User: An arginine stands among the hydrophobic side chains of a mostly helical site on the phage tail assembly chaperone, TAC, from Alicyclobacillus. What does a minibinder need to fit there?

The target: MRLELNDLQTGAYAMVRDKAPWGLLKRVAKYVGNNEPDADEQDALFAEILSRMVTEWNVKDEDGNDVPIPSKATAEQLDLVDGQIIMRIINHVRNVLAGVNTDPNSETASSTS

The starting binder: DETDKIIIIAIIAITGLLINFMIRYLNRRRKKKKKKKGGKKEEEEEEKIEKMAVRILSETAQLVERFAKQ

Here is the predicted structure of the unmutated complex.
Amino acid sequence: MRLELNDLQTGAYAMVRDKAPWGLLKRVAKYVGNNEPDADEQDALFAEILSRMVTEWNVKDEDGNDVPIPSKATAEQLDLVDGQIIMRIINHVRNVLAGVNTDPNSETASSTS
Amino acid sequence: DETDKIIIIAIIAITGLLINFMIRYLNRRRKKKKKKKGGKKEEEEEEKIEKMAVRILSETAQLVERFAKQ
């Protein structure tokens, strides 16, 4: 799915997967056992979520430099990206993990017929 | 179900990460500002982020409620 980010940064967009890999779900769920996340651990987990779910993006940092796709970006590079862009993408990934946007009708196929 | 439990746990984890990231983002912006010259603009940006936080929490509650009902 394509997320338009043009309102946050001219020309910016992100291509986000419609389905979350099982390994990503397990890794995120394992993280919940830590109620006091270290900043480095948080950044690493965000980078992993982005790297698994974002297949392409066109995003620049505060200095105007192109930021690599999240699978190749460092936590410091991601930290230079507009935080509103990061939050929008991650919130969308959350909805994908819940299956809200990808399967609105199959779950209830037997409910009204 | 095991899958539903893992999904709910993942949603909670991501929500917590988003909130923590938001706090760090706000603190970073305040440090980068030259003094407090743009008080009105700074307040406007904080308001946008605060509204985003409320929206994220509201969506989280809806997702959790949906899974609890199923």
């Amino acid at each position: 799915m394509r997320l338009e980010l043009n309102d946050l940064q001219t020309g910016a967009y992100a291509m986000v997967r419609d389905k979350a890999p099982w390994g990503l779900l397990k890794r995120v769920a394992k993280y919940v056992g830590n109620n006091e996340p270290d900043a480095d651990e948080q950044d690493a987990l965000f980078a992993e979520i982005l790297s698994r779910m974002v297949t392409e993006w066109n995003v620049k940092d505060e200095d105007g430099n192109d930021v690599p796709i999240p699978s190749k970006a460092t936590a410091e590079q991601l930290d230079l990206v507009d935080g509103q862009i990061i939050m929008r993408i991650i919130n969308h990934v959350r909805n994908v993990l819940a299956g809200v946007n990808t399967d609105p009708n199959s779950e209830t196929a037997s409910s009204t017929s | 179900d095991e899958t539903d439990k893992i999904i709910i746990i993942a949603i909670i984890a991501i929500t917590g990460l988003l909130i923590n990231f938001m706090i760090r983002y706000l603190n970073r912006r305040r440090k980068k500002k030259k003094k407090k010259k743009g008080g009105k603009k700074e307040e406007e940006e904080e308001e946008k982020i605060e509204k985003m936080a409320v929206r994220i929490l509201s969506e989280t509650a809806q997702l959790v409620e949906r899974f609890a009902k199923q």

Advisor: Every structure and outcome here is a computational prediction, and none comes from an assay. The binder's first helix lies along the target, from Trp22 and Val28 to Phe46 and Met87. Its second helix runs past the target's Gln84, Asn91 and that arginine, Arg94. Each variant is compared with the baseline, the best design so far.

User: Where does the variant with leucine 18 to aspartate and arginine 28 to lysine land relative to the baseline?

Advisor: Below it, with no reliable placement predicted. The binder's Leu18 rests against the target's Met87, Ile90 and Asn91, while its Arg28 pairs with target Asp79. Putting a charge into that largely nonpolar patch is the likelier problem, though neither substitution appears alone.

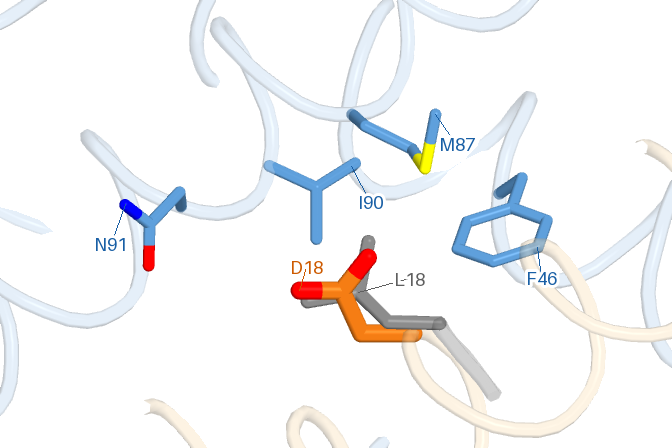
Leucine 18 to aspartate, with the old side chain gray, the new one orange, and target Phe46, Met87, Ile90 and Asn91 blue. Each close-up shows one of several predicted models, with close polar atoms joined by dashes; the text counts only contacts that most of the models share.

User: Judge isoleucine 11 to valine, leucine 18 to valine and tyrosine 25 to histidine: does binding drop?

Advisor: Yes, predicted binding drops, and the binder's position becomes uncertain. In the baseline, binder Ile11 touches target Arg94 and Ala98, and binder Tyr25 hydrogen-bonds to target Asp82. All three replacements are smaller, so the first helix may fill the site less well.

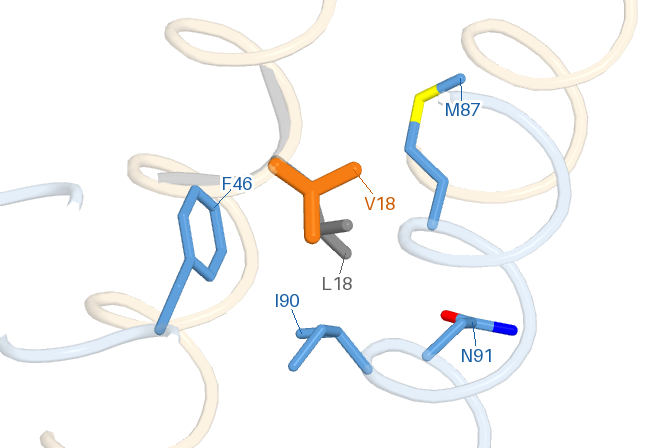
Leucine 18 to valine, beside target Phe46, Met87, Ile90 and Asn91.

User: Tell me whether leucine 18 to arginine, tyrosine 25 to leucine and glutamate 45 to aspartate leave binding better or worse.

Advisor: Far worse, by prediction, with no dependable complex to inspect. Arginine brings bulk and charge to the patch around target Ile90. Leucine cannot make the tyrosine's hydrogen bond, and aspartate may fall short of target Gln84, which the glutamate reaches.

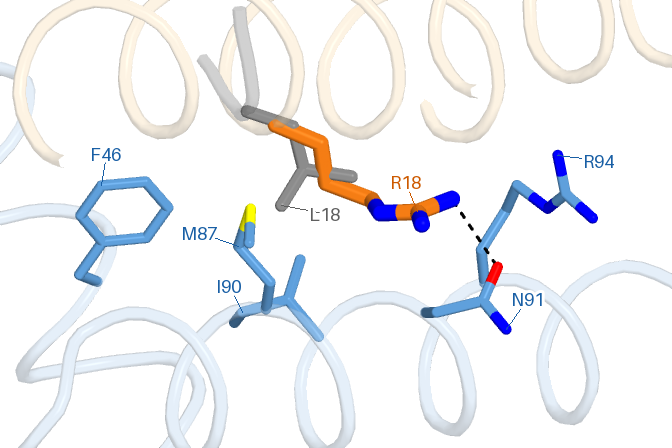
Leucine 18 to arginine, among target Phe46, Met87, Ile90, Asn91 and Arg94.

User: Might leucine 18 to valine with glutamate 59 to arginine be expected to bind more poorly?

Advisor: Yes, poorer binding is expected, and no clear arrangement emerges. Binder Glu59 hydrogen-bonds to target Asn91 and forms a salt bridge with target Arg94. An arginine there could turn attraction into repulsion, while valine lacks leucine's reach.

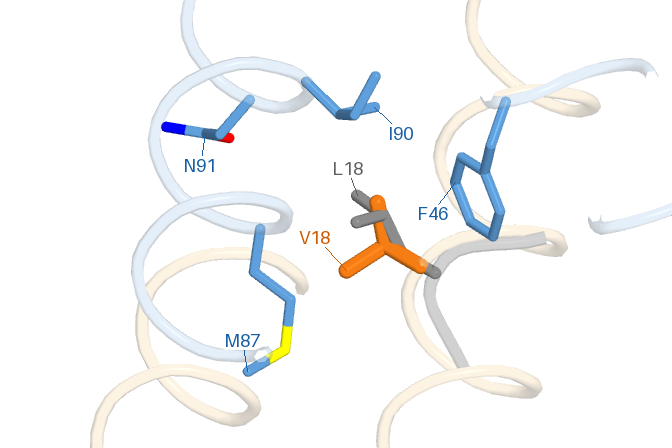
Leucine 18 to valine, facing target Phe46, Met87, Ile90 and Asn91.

User: Where does threonine 15 to isoleucine, with methionine 52 to alanine and glutamine 70 to asparagine, land?

Advisor: Below the baseline, with its predicted placement in doubt. Isoleucine lacks the hydroxyl that binder Thr15 offers target Arg94, and alanine removes most of the side chain lying against target Gln84 and Met87. Either could matter more than the change at binder Gln70, which has no stable contact.

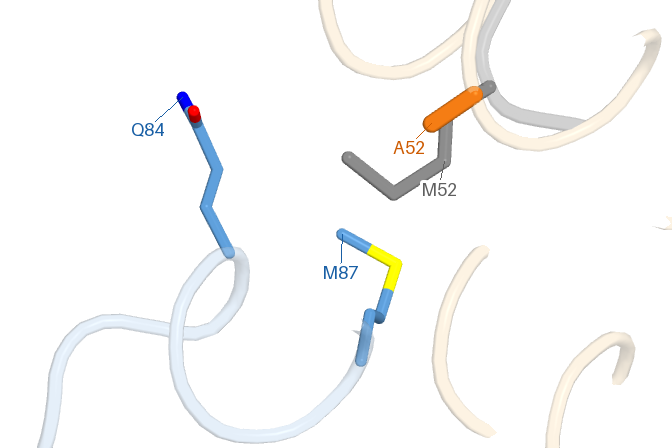
Methionine 52 to alanine, next to target Gln84 and Met87.

User: Judge alanine 10 to valine, leucine 18 to lysine and phenylalanine 67 to glutamine: does binding drop?

Advisor: Yes, computed binding drops, again without a trustworthy structure. Binder Ala10 and Phe67 originally touch target Val28 and Ala98, respectively. Every variant replacing binder Leu18 fares worse, which suggests leucine suits that hydrophobic spot, although other substitutions always accompany the change.

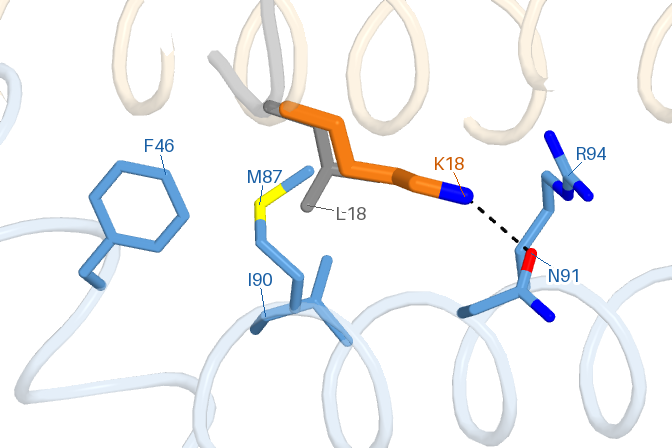
Leucine 18 to lysine, with target Phe46, Met87, Ile90, Asn91 and Arg94.

User: Tell me whether leucine 17 to phenylalanine leaves binding better or worse.

Advisor: Better, in the prediction. On the first helix, the ring keeps leucine's contacts with target Tyr31, Gln42, Leu45 and Phe46 and also reaches Pro37, while the residue's backbone hydrogen-bonds to Gln42. A larger, flat side chain probably fills this partly aromatic pocket more fully. Although binder Thr15 loses its bond to target Arg94, this becomes the baseline.

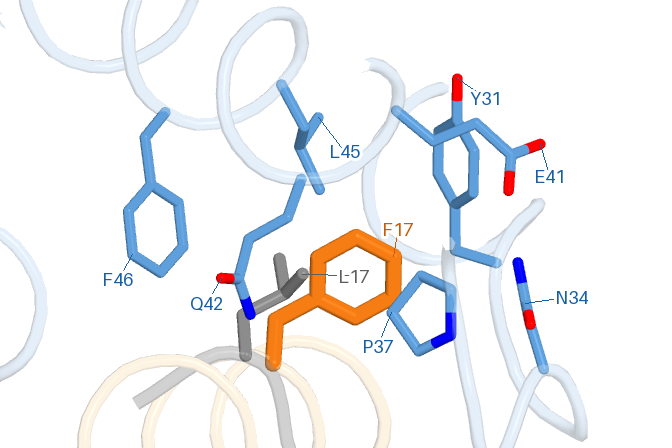
Leucine 17 to phenylalanine, amid target Tyr31, Pro37, Gln42, Leu45 and Phe46.

User: Might isoleucine 11 to valine, alanine 13 to valine and phenylalanine 21 to tyrosine weaken binding?

Advisor: No; better binding is predicted, and all three carry forward. Binder Val11 adds target Leu97 to its neighbours, and binder Val13 offers more nonpolar surface to target Val28, Tyr31 and Val32. Binder Tyr21 keeps the ring's contacts around target Phe46 and gains a backbone hydrogen bond to target Gln42. Elsewhere, binder Thr15 regains target Arg94, and binder Lys48 bonds to the backbone of target Asp7. The credit cannot be divided.

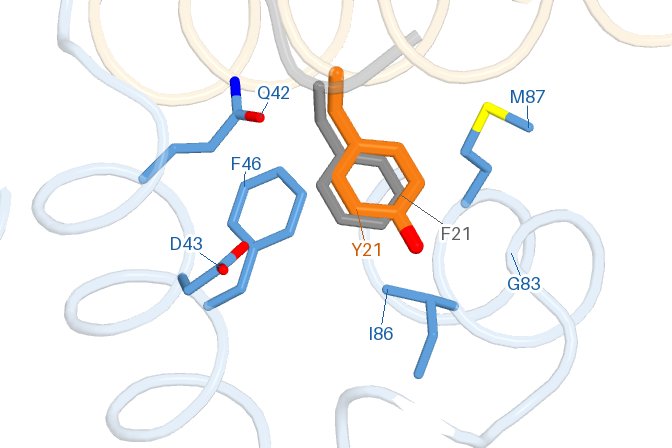
Phenylalanine 21 to tyrosine, beside target Gln42, Phe46, Gly83, Ile86 and Met87.

User: Where does the variant with isoleucine 6 to leucine, threonine 15 to serine and glutamate 59 to aspartate land?

Advisor: Above the baseline in predicted binding, so it takes over. Binder Leu6 touches target Lys26 as well as Trp22 and Leu25. Binder Ser15 keeps the hydrogen bond to target Arg94, and binder Asp59 keeps those to target Asn91 and Asn95. Shorter polar side chains seem sufficient here, though the source of the gain is unclear.

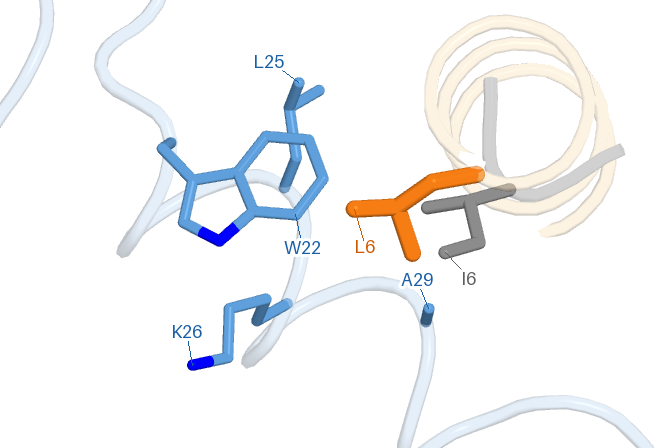
Isoleucine 6 to leucine, near target Trp22, Leu25, Lys26 and Ala29.

User: Judge isoleucine 56 to valine with aspartate 59 to glutamate: does binding drop?

Advisor: Yes, modelled binding drops. Binder position 56 leaves target Met87 and Asn91 for Arg94, and the glutamate trades the bonds to target Asn91 and Asn95 for a salt bridge with Arg94. Binder Ser15 also loses its bond to that arginine. The new charge pair apparently does not repay these losses.

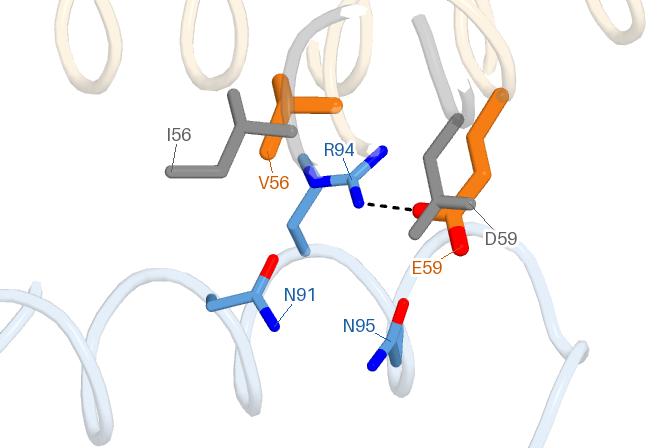
Aspartate 59 to glutamate and isoleucine 56 to valine, with the old binder overlaid on the new pose by target Asn91, Arg94 and Asn95.

User: Tell me whether serine 15 to tyrosine leaves binding better or worse.

Advisor: Far worse, as computed. The tyrosine leans against target Arg94 where serine hydrogen-bonds to it, and binder Asn20 and Arg24 lose their bonds to the backbone of target Pro37. The ring is probably too bulky here, disturbing contacts farther along the helix.

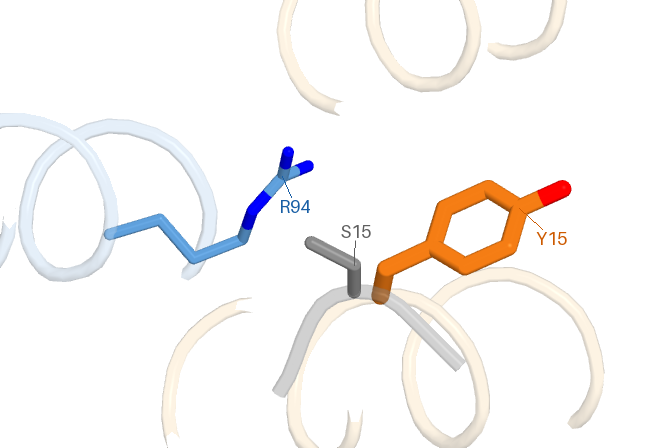
Serine 15 to tyrosine, against target Arg94.

User: Might the lysine 48 to glutamate variant bind more poorly?

Advisor: Yes, poorer binding is expected. From the second helix, binder Lys48 hydrogen-bonds to the backbone of target Asp7, whereas glutamate only grazes target Gln84. Lysine can donate a hydrogen bond to a backbone carbonyl and a carboxylate cannot, which may explain the difference.

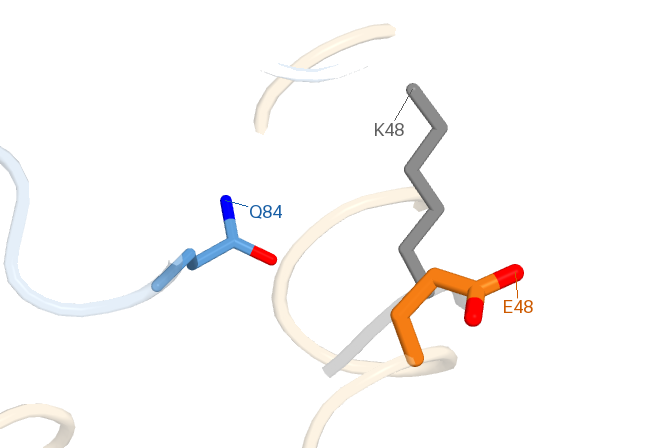
Lysine 48 to glutamate near target Gln84, with the old binder overlaid on the new pose.

User: Where does leucine 6 to methionine, with phenylalanine 17 to isoleucine and phenylalanine 67 to tyrosine, land?

Advisor: Below the baseline, by prediction. Methionine keeps the same neighbours, and tyrosine gives up only a faint touch on target Ala98. Binder Ile17, however, loses target Tyr31, Asn34 and Leu45, along with the backbone bond to Gln42. That is the likeliest cause, given the gain from phenylalanine alone.

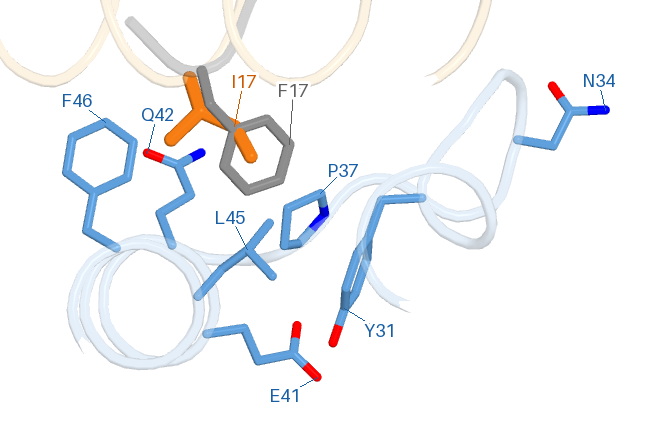
Phenylalanine 17 to isoleucine, amid target Tyr31, Asn34, Pro37, Gln42, Leu45 and Phe46.

User: Judge alanine 10 to leucine, tyrosine 21 to phenylalanine and leucine 63 to phenylalanine: does binding drop?

Advisor: Yes, predicted binding drops, and the binder shifts on the target. Binder Leu10 adds target Leu25 and Leu97, but binder Phe21 lacks the backbone bond to target Gln42, and binder Phe63 exchanges target Arg94 and Val100 for Asn101. With the binder moving, blame is hard to assign.

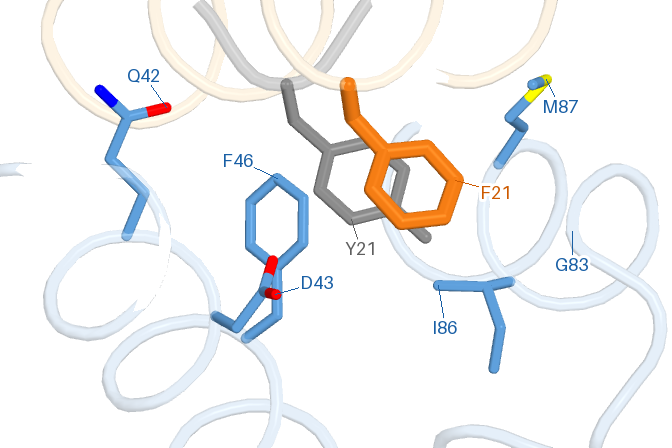
Tyrosine 21 to phenylalanine, beside target Gln42, Phe46, Gly83, Ile86 and Met87.

User: Tell me whether isoleucine 9 to lysine with alanine 10 to isoleucine leaves binding better or worse.

Advisor: Better, as modelled, making this the baseline. Binder Ile10 spans target Leu25, Val28 and Ala29, where alanine meets only Val28. Binder Lys9 keeps target Val32 but releases Ala29, and binder Leu6 leaves target Trp22 and Leu25. Fuller packing at position 10 may help, as may the restored salt bridge from binder Arg24 to target Asp43. Size is no guarantee, since valine and leucine at 10 appear in poorer variants.

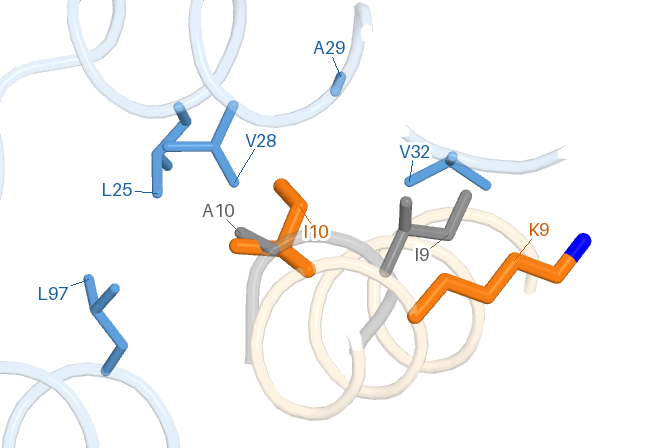
Alanine 10 to isoleucine and isoleucine 9 to lysine, with target Leu25, Val28, Ala29, Val32 and Leu97.

User: Might glutamate 45 to glutamine be expected to weaken binding?

Advisor: No; predicted binding is similar, and the baseline stays. The hydrogen bond to target Gln84 fades to a light touch, while binder Lys51 gains a salt bridge with target Glu107. These changes may offset each other.

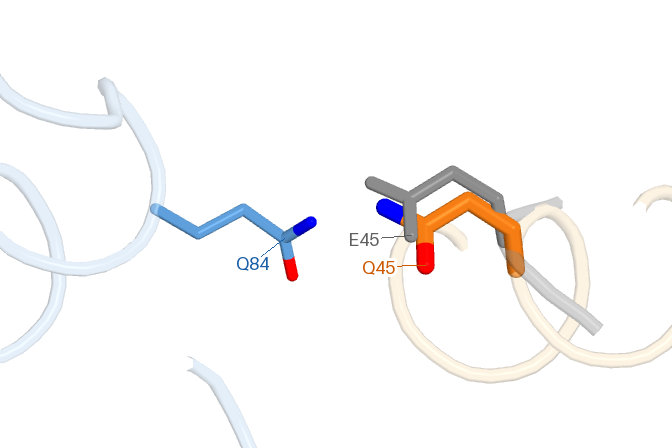
Glutamate 45 to glutamine, next to target Gln84.

User: Where does isoleucine 19 to valine with glycine 38 to aspartate land?

Advisor: Far below the baseline in the prediction. Neither position steadily touches the target before or after, so direct contacts do not explain it. Binder Asn20, Glu45 and Lys48 all lose hydrogen bonds to the target. Perhaps the loop needs glycine's flexibility to position the helices.

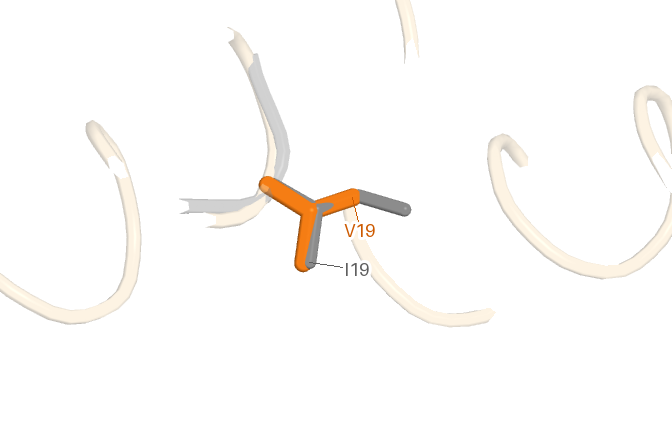
Isoleucine 19 to valine, with no target residue near enough to draw.

User: Judge lysine 48 to aspartate with leucine 63 to tyrosine: does binding drop?

Advisor: Yes, computed binding drops sharply. Aspartate, like glutamate, forfeits the bond to the backbone of target Asp7. Tyrosine keeps target Arg94 and Ala98 but loses Val100, and binder Glu45 loses its bond to target Gln84. Both substitutions may contribute.

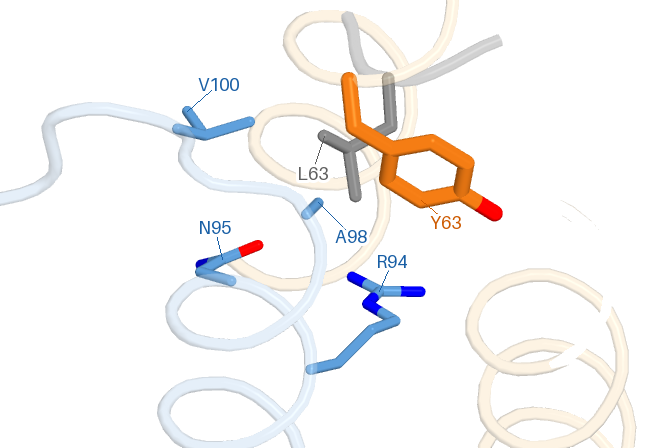
Leucine 63 to tyrosine, by target Arg94, Asn95, Ala98 and Val100.

User: Tell me whether isoleucine 49 to threonine with methionine 52 to phenylalanine leaves binding better or worse.

Advisor: Worse, by prediction. Threonine turns a glancing contact with target Gln84 into a hydrogen bond, but binder Glu45 loses its own bond there. Phenylalanine keeps target Met87 and swaps Gln84 for Arg88. Flexible methionine may fit this surface better than a rigid ring.

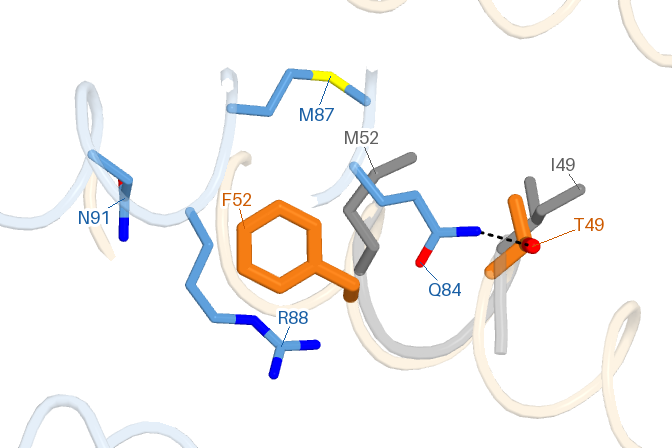
Methionine 52 to phenylalanine and isoleucine 49 to threonine, with target Gln84, Met87, Arg88 and Asn91.

User: Which design comes out best overall?

Advisor: The baseline that gains binder Lys9 and Ile10, on top of Leu6, Val11, Val13, Ser15, Phe17, Tyr21 and Asp59. It is predicted to bind far better than the start, with a confidently modelled interface.

Its sequence: DETDKLIIKIVIVISGFLINYMIRYLNRRRKKKKKKKGGKKEEEEEEKIEKMAVRILSDTAQLVERFAKQ

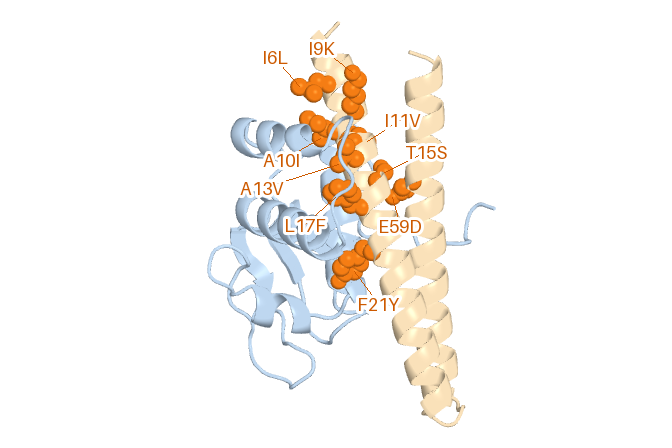
The final complex, with the target pale blue, the binder pale orange and side chains that differ from the start as orange spheres.

User: What does this target want from a binder?

Advisor: The predictions favor a hydrophobic face on the binder's first helix. The clearest case is phenylalanine at 17, against target Tyr31, Pro37, Leu45 and Phe46. Less directly, they support leucine at 18 and tyrosines at 21 and 25 around target Met87, and branched nonpolar residues at 10, 11 and 13 toward target Val28 and Leu97. On the second helix, they favor keeping binder Met52, Ile56 and Leu63.

Around that core, they favor a small hydroxyl side chain at 15 for target Arg94, aspartate at 59 for target Asn91 and Asn95, and lysine at 48 for the backbone of target Asp7.

They disfavor bulk at 15 and negative charge at 48. On the weaker evidence of combined substitutions, they also argue against a charged or shorter residue at 18, aromatic rings at 52 and 63, and changing binder Ile19 and Gly38 together, even though neither steadily touches the target.